Mutating a nanobody against a Thiotrichales glyoxalase

The target was a glyoxalase from Thiotrichales.

Target sequence: MLETLKKPGRFCWNGLVTHDVDGAKQFYSELFGWQMEDTVCGEMSLTILSVDGDEIGDIMKMPEDVGETPSMWGGYVTVEDVDLSAARAVKMGGAICVPAQDIPDCGRFCVIKDPQGAMLSLFSHSK

Starting nanobody, numbered sequentially along the chain: EVQLVESGGGLVQAGGSLRLSCVASGITLYGITVAWYRQPPGNERDWVATIFGGLRFAADSVKGRFTVSRDNAKNTLYLQMNSLEPEDTATYYCWDAFDDIWGQGTLVTVSS

Computed backbone of the complex, before any changes:
């Protein structure tokens, strides 16, 4: 099941950035029965979400200095090479919102915008 | 009529600081993805920093030196630039990713 989520072209992960992490943990654990595990990736604190031992996403705290930014979920699609996929997205009429960056010990990601204005994160796993 | 207007550019000595502003009109910056790009003389536009979903991202070349922020009450995006180097010389643009709108730019010149 974890290996299936790593296949290119699939949604691999879902991330929530929220103003109230404890409230979100309580809400989703009661609503869906998700297991929650607080951890650190690099210097980032996050809560890993899992169902039946399968990790499905995370919850992160909204930075204090961004004001009234809405709490939002975002999806991640697994690709083999984030840099190549991002370059191709641009050639196809999309745009880059966050250029490809390494996430230490986790992988590499970027954020694209499709030609219709929707944002999507792309991710490739560490080798 | 959506407009972005950058300001705060100028001439500064290496090691100095500047704070750029990007004031939006015709759209609220609340809740949308906004970014700073720069175009060095004779070169292509390079990404500097983005606010996406409340998270801040910056290019490796400016991490730790530049900080992007937003003041929703003033409908303004900021770029705080510290420890400036001559390589930071460029015209700086703000970008509203939601509407795909660019400002006209503000020139920053860093002398050695």
């Amino acid at each position: 099941m974890l290996e299936t989520l790593k296949k290119p072209g699939r949604f691999c992960w879902n991330g929530l950035v929220t103003h109230d992490v404890d409230g979100a943990k309580q809400f989703y654990s009661e609503l869906f029965g998700w297991q929650m595990e607080d951890t650190v990736c690099g210097e980032m604190s996050l809560t890993i979400l899992s169902v039946d031992g399968d990790e499905i996403g995370d919850i992160m705290k909204m930075p204090e200095d961004v004001g009234e930014t809405p709490s939002m979920w975002g999806g991640y699609v697994t690709v083999e090479d984030v840099d190549l996929s991002a370059a191709r997205a641009v050639k196809m009429g999309g745009a880059i919102c966050v250029p490809a960056q390494d996430i230490p010990d986790c992988g590499r990601f970027c954020v694209i915008k499709d030609p219709q204005g929707a944002m999507l994160s792309l991710f490739s796993h560490s080798k | 009529e959506v407009q972005l207007v950058e300001s705060g550019g100028g001439l500064v000595q290496a090691g100095g600081s500047l704070r750029l502003s990007c004031v939006a009109s015709g759209i609220t910056l609340y809740g949308i993805t906004v970014a700073w790009y720069r175009q060095p003389p004779g070169n292509e536009r390079d990404w500097v920093a983005t606010i996406f979903g409340g998270l801040r991202f910056a290019a490796d070349s400016v991490k730790g030196r530049f900080t992007v922020s937003r003041d929703n009450a003033k409908n303004t995006l900021y770029l705080q630039m510290n420890s400036l180097e001559p390589e930071d010389t460029a015209t700086y643009y703000c970008w509203d990713a939601f509407d795909d709108i660019w400002g006209q730019g503000t020139l920053v010149t860093v002398s050695s």

All the structures and effects described here came from computer predictions, with nothing measured experimentally.

The first mutant, R56T, was predicted to weaken binding. In the starting design, which served as the baseline, Arg56 in CDR2 formed a salt bridge with the target's Asp65. Threonine is short and uncharged, so it cannot reproduce that pairing. The mutant could not be placed reliably on the target, and the missing charge pair was a plausible cause.

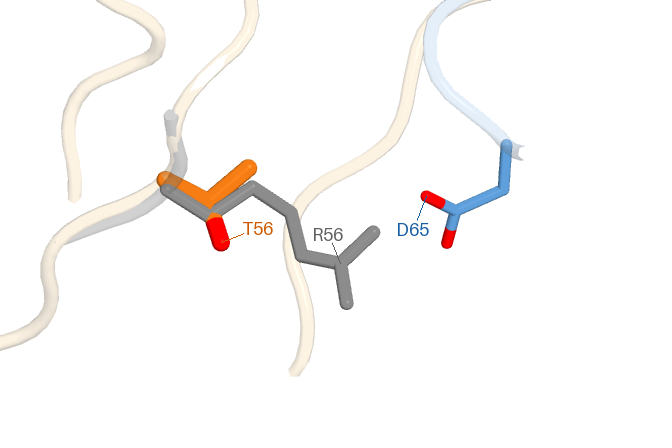
R56T laid onto the baseline's pose near Asp65, with the old side chain in gray, the new one in orange and target residues in blue. These views use one predicted model apiece and draw its polar contacts as dashes; a bond that most other predictions lack is treated as absent in the text.

F57I, one position along, was expected to hurt. The ring of Phe57 had rested against the target's Val98 and Phe109, whereas the isoleucine version had no dependable binding geometry. Isoleucine is also hydrophobic, so the result suggested that this patch needed the reach or flat face of a ring.

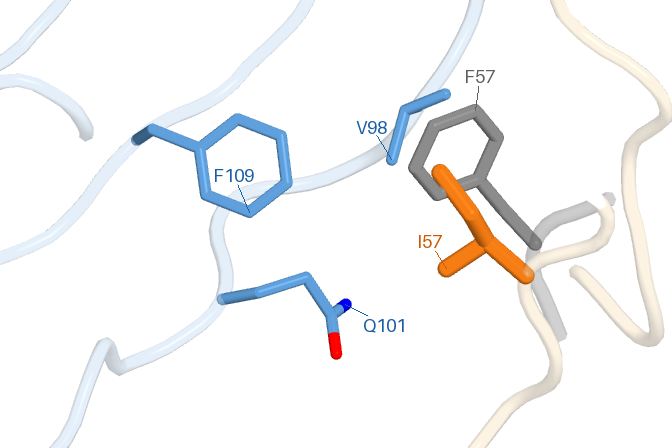
F57I with the target's Val98, Gln101 and Phe109.

In CDR3, D100Y was predicted to weaken binding. Asp100 had only grazed the target's Lys113, and the tyrosine mutant's placement was uncertain. Losing a negative charge near that lysine may have mattered, but so light a contact did not really explain the result.

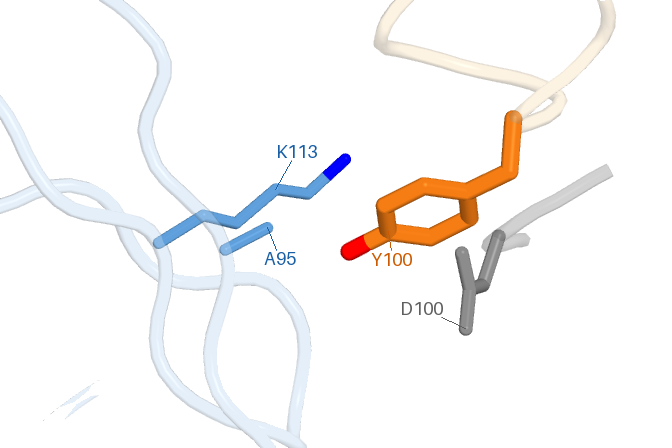
D100Y beside the target's Ala95 and Lys113.

Back in CDR2, G54V was expected to hurt. Gly54 lay close to the target's Met62, Pro63, Val66 and Thr69, just brushing them. With valine, the model found no trustworthy arrangement of the complex. A branched side chain may have crowded that space, or the loop may have needed backbone angles that glycine adopts most easily.

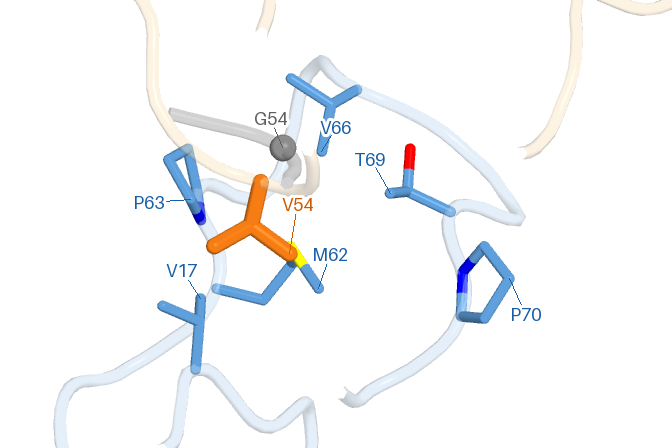
G54V laid onto the baseline's pose among the target's Val17, Met62, Pro63, Val66, Thr69 and Pro70.

The double mutant T33S/F52Y was predicted to strengthen binding and became the baseline. In CDR1, Ser33 kept threonine's contact with the target's Met119 and added Cys97. In CDR2, Tyr52 kept phenylalanine's contacts with Val111 and Met119 and added Val98.

Elsewhere, the binder's Ile32 gained the target's Met72 and Met119, and Ile51 gained Val66, while Trp47 lost Val98 and Leu55 lost Pro63. Trimming one side chain and extending another may have seated the loops better on this hydrophobic surface, though neither mutation could be credited separately.

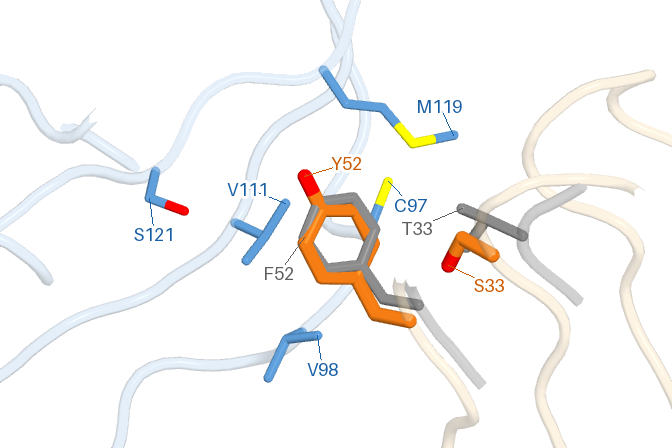
T33S/F52Y with the target's Cys97, Val98, Val111, Met119 and Ser121.

A97R was expected to hurt badly. Ala97 in CDR3 had used its backbone to hydrogen bond with the target's Lys113, and no reliable complex emerged with arginine. A long, positive side chain probably fitted poorly where the backbone approached so closely, especially beside a lysine of like charge.

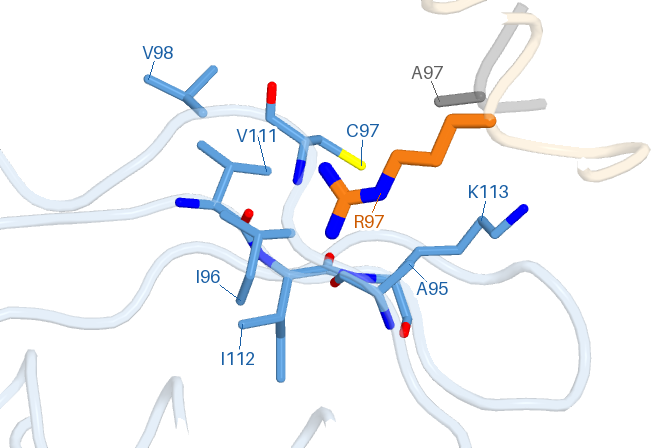
A97R laid onto the baseline's pose near the target's Ala95, Ile96, Cys97, Val98, Val111, Ile112 and Lys113.

With T50A, predicted binding stayed about the same, and the baseline was kept. Thr50 in CDR2 had hydrogen bonded to the backbone of the target's Cys97, which alanine only grazed. The binder's Leu55 and Asn72 picked up Pro63 and Glu68 respectively, while Ile32 lost Met119 and Ser33 lost Cys97. Either the hydrogen bond was worth little or the new contacts compensated for it.

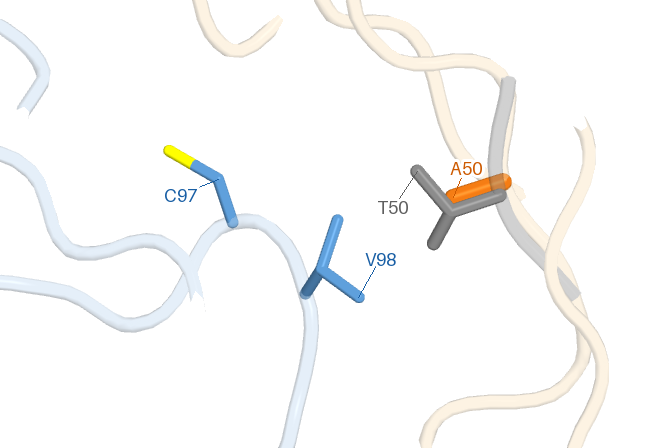
T50A next to the target's Cys97 and Val98.

Y52M/A97L was predicted to weaken binding sharply. It removed the ring lying against the target's Val98, Val111 and Met119 and enlarged the residue whose backbone bonded to Lys113. The resulting complex was too uncertain to interpret. The outcome fitted the idea of limited room at binder position 97, but losing the tyrosine could also have been responsible.

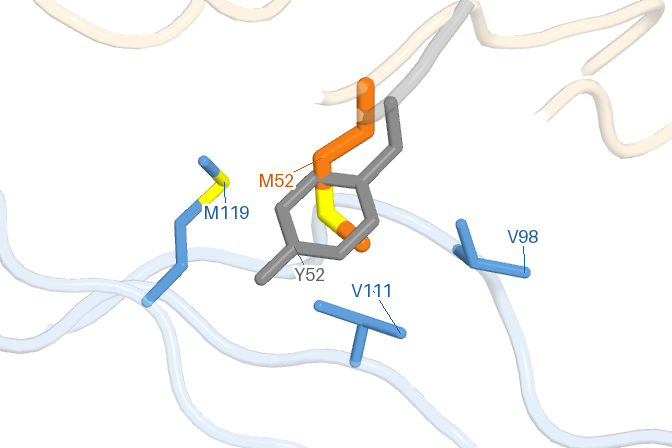
The Y52M mutation with the target's Val98, Val111 and Met119.

G54A was expected to hurt severely. Only a methyl group was added where Gly54 skimmed the target's Met62, Pro63, Val66 and Thr69, yet the nanobody no longer had a credible position on the target. Together with the valine result, this suggested that the loop depended on glycine's flexibility or its lack of a side chain.

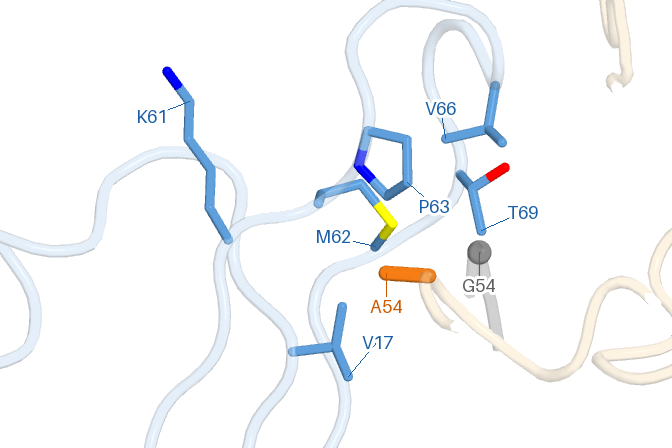
G54A among the target's Val17, Lys61, Met62, Pro63, Val66 and Thr69.

At the neighboring glycine, G53L was predicted to strengthen binding, and it was carried into the baseline. Gly53 had made only glancing contact with the target's Val17, Met62 and Thr69. Leucine packed properly against Val17, plausibly filling a hydrophobic gap.

The binder's Tyr30 also gained a backbone hydrogen bond to the target's Thr69, and Ile32 reached Pro70. Meanwhile Ser33 lost Cys97, Leu55 lost Val17 and Trp95 lost Ile96. Two adjacent glycines with similarly light contacts had thus responded very differently to substitution.

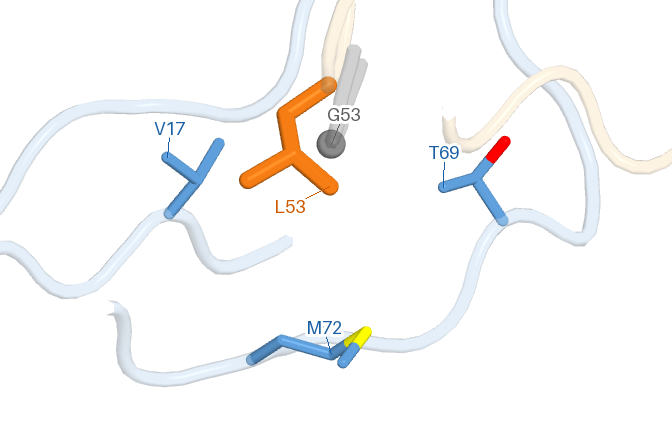
G53L with the target's Val17, Thr69 and Met72.

T50M was expected to hurt a great deal. Methionine traded threonine's hydrogen bond to the target's Cys97 backbone for packing against Cys97 and Val98, and the binder's Leu55 gained Pro63. The added contacts did not account for the drop. Since alanine had given up the same bond at little cost, excess bulk was the likelier problem.

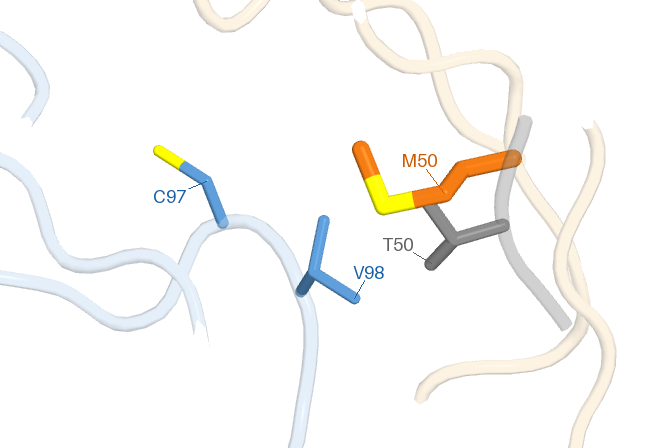
T50M against the target's Cys97 and Val98.

For Y52E/F98Y, the prediction was weaker binding. Glu52 still touched the target's Val98 and Val111, but it brought a charge to nonpolar surroundings. In CDR3, Phe98 had packed against Met119, whereas tyrosine only brushed Met119 and Lys113. The binder's Thr50 gained Val98 and Leu55 gained Pro63. The poorly matched charge, the looser ring contact or both could have caused the decline.

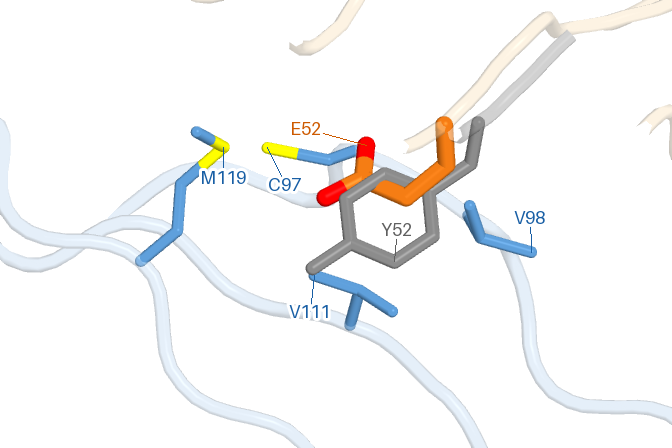
The Y52E mutation with the target's Cys97, Val98, Val111 and Met119.

Y52S/L53Y was predicted to weaken binding substantially. Tyr52 had covered the target's Val98 and Val111, and Leu53 had covered Val17, but the mutant's docking could not be established. Serine may have left a hole, and tyrosine may have been too large for leucine's spot. Their effects could not be separated.

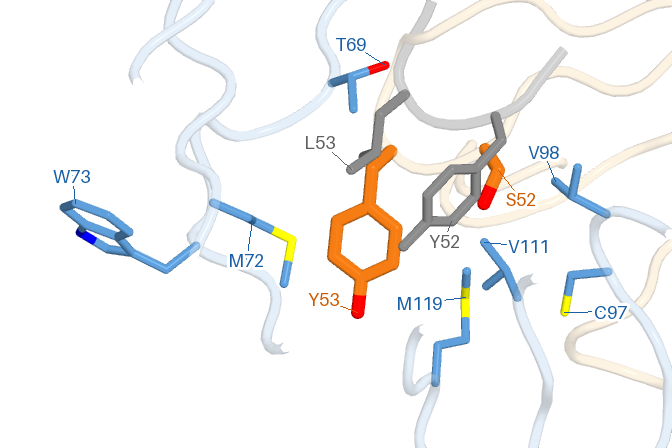
Y52S/L53Y near the target's Thr69, Met72, Trp73, Cys97, Val98, Val111 and Met119.

L55F was expected to help, so it joined the baseline. Leu55 in CDR2 had been touching the target's Met44 and Met60. Phenylalanine kept Met60 and exchanged Met44 for Val17 and Pro63, its broad ring apparently spanning that nonpolar patch better. The binder's Thr50 lost its hydrogen bond to the Cys97 backbone, another sign that this bond was dispensable.

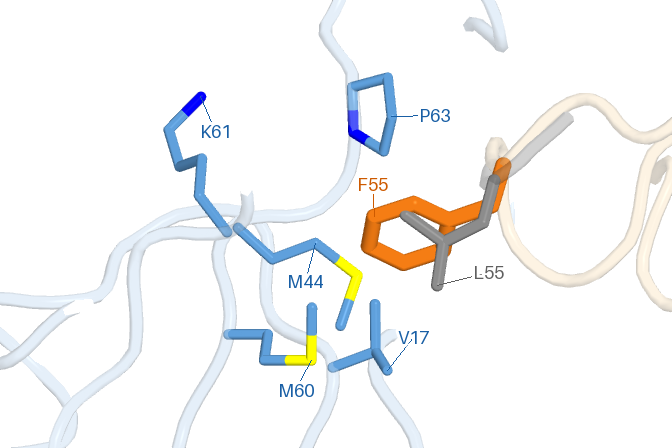
L55F with the target's Val17, Met44, Met60, Lys61 and Pro63.

F57V was predicted to weaken binding markedly. Phe57 had contacted the target's Val98, Gln101 and Phe109, and valine retained only Gln101. Both hydrophobic partners were lost, which supported the inference from isoleucine that a smaller, branched side chain could not stand in for this ring.

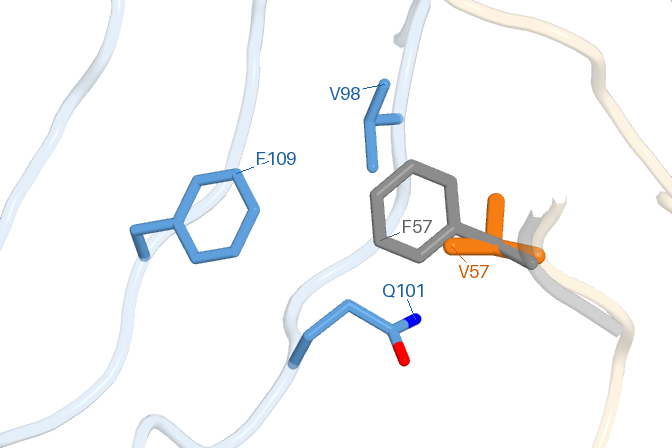
F57V beside the target's Val98, Gln101 and Phe109.

Y30S was expected to make little difference, and it was not adopted. Tyr30 in CDR1 had leaned on the target's Pro70. Serine made no consistent contact with the target, and the binder's Ile32 lost Pro70 too. That part of the interface seemed to contribute little.

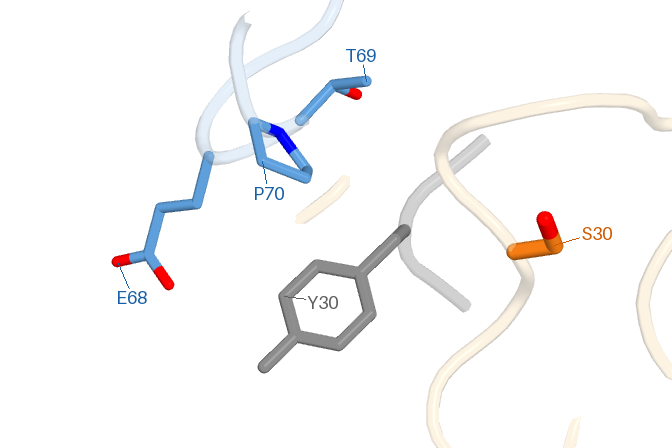
Y30S near the target's Glu68, Thr69 and Pro70.

G54A/F55M was expected to hurt considerably. Where glycine had skimmed the target's Pro63, Asp65 and Val66, alanine pressed on Met62. Met55 held Met60 but gave up the ring's contacts with Val17 and Pro63. The binder's Leu53 also lost Val17 and Ile32 lost Pro70, although Thr50 gained Val98 and Tyr52 gained Met119. G54A alone had been damaging on an earlier baseline, so methionine's share of the loss was unclear.

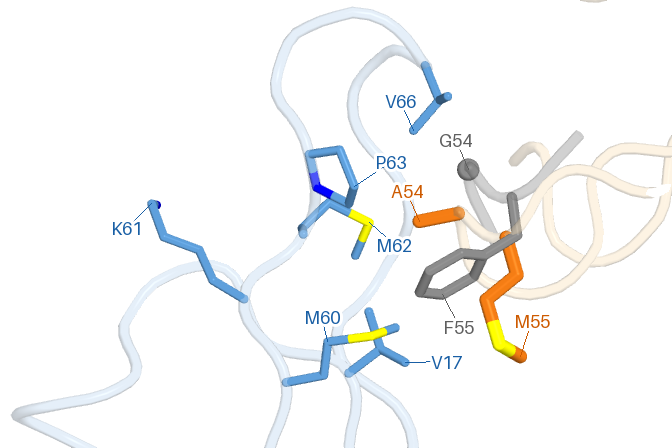
G54A/F55M among the target's Val17, Met60, Lys61, Met62, Pro63 and Val66.

The best design overall carried T33S/F52Y/G53L/L55F. It was predicted to bind much more strongly than the starting nanobody, with moderate confidence in the modelled interface.

Final sequence: EVQLVESGGGLVQAGGSLRLSCVASGITLYGISVAWYRQPPGNERDWVATIYLGFRFAADSVKGRFTVSRDNAKNTLYLQMNSLEPEDTATYYCWDAFDDIWGQGTLVTVSS

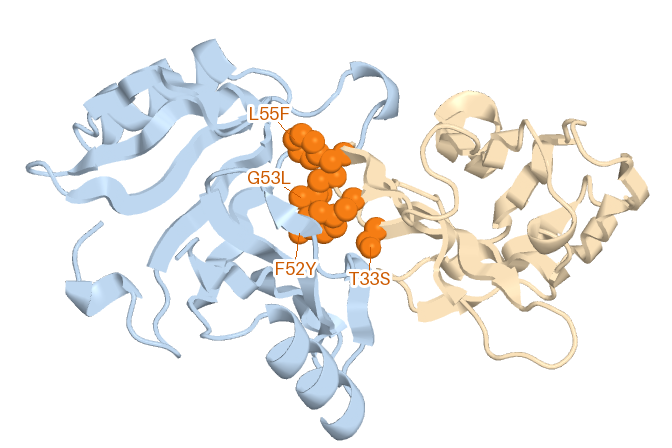
The whole final complex, with the target in pale blue, the binder in pale orange and the side chains that differ from the start as orange spheres.

For this target, the predictions favored a largely hydrophobic interface carried by CDR2. That meant leucine at binder position 53 against the target's Val17, phenylalanine at 55 across Val17, Met60 and Pro63, and phenylalanine at 57 against Val98, Gln101 and Phe109. Tyr52, over the target's Val98 and Val111, was favored together with a small Ser33 beside Met119. Every mutant without a ring at 52 fared worse, though each also carried a second mutation.

The polar contacts to preserve were Arg56's salt bridge with the target's Asp65 and Ala97's backbone hydrogen bond to Lys113, and Asp100 was better kept than replaced by tyrosine. The binder's Ile32 and Phe98 added packing on Met119, while Trp47, Asn72 and Trp95 made further contacts that were never tested by mutation. Tyr30 and the hydroxyl of Thr50 appeared optional.

The predictions argued against replacing Gly54, putting bulky side chains at 50 or 97, removing the charge at 56, or swapping the ring at 57 for a branched aliphatic residue.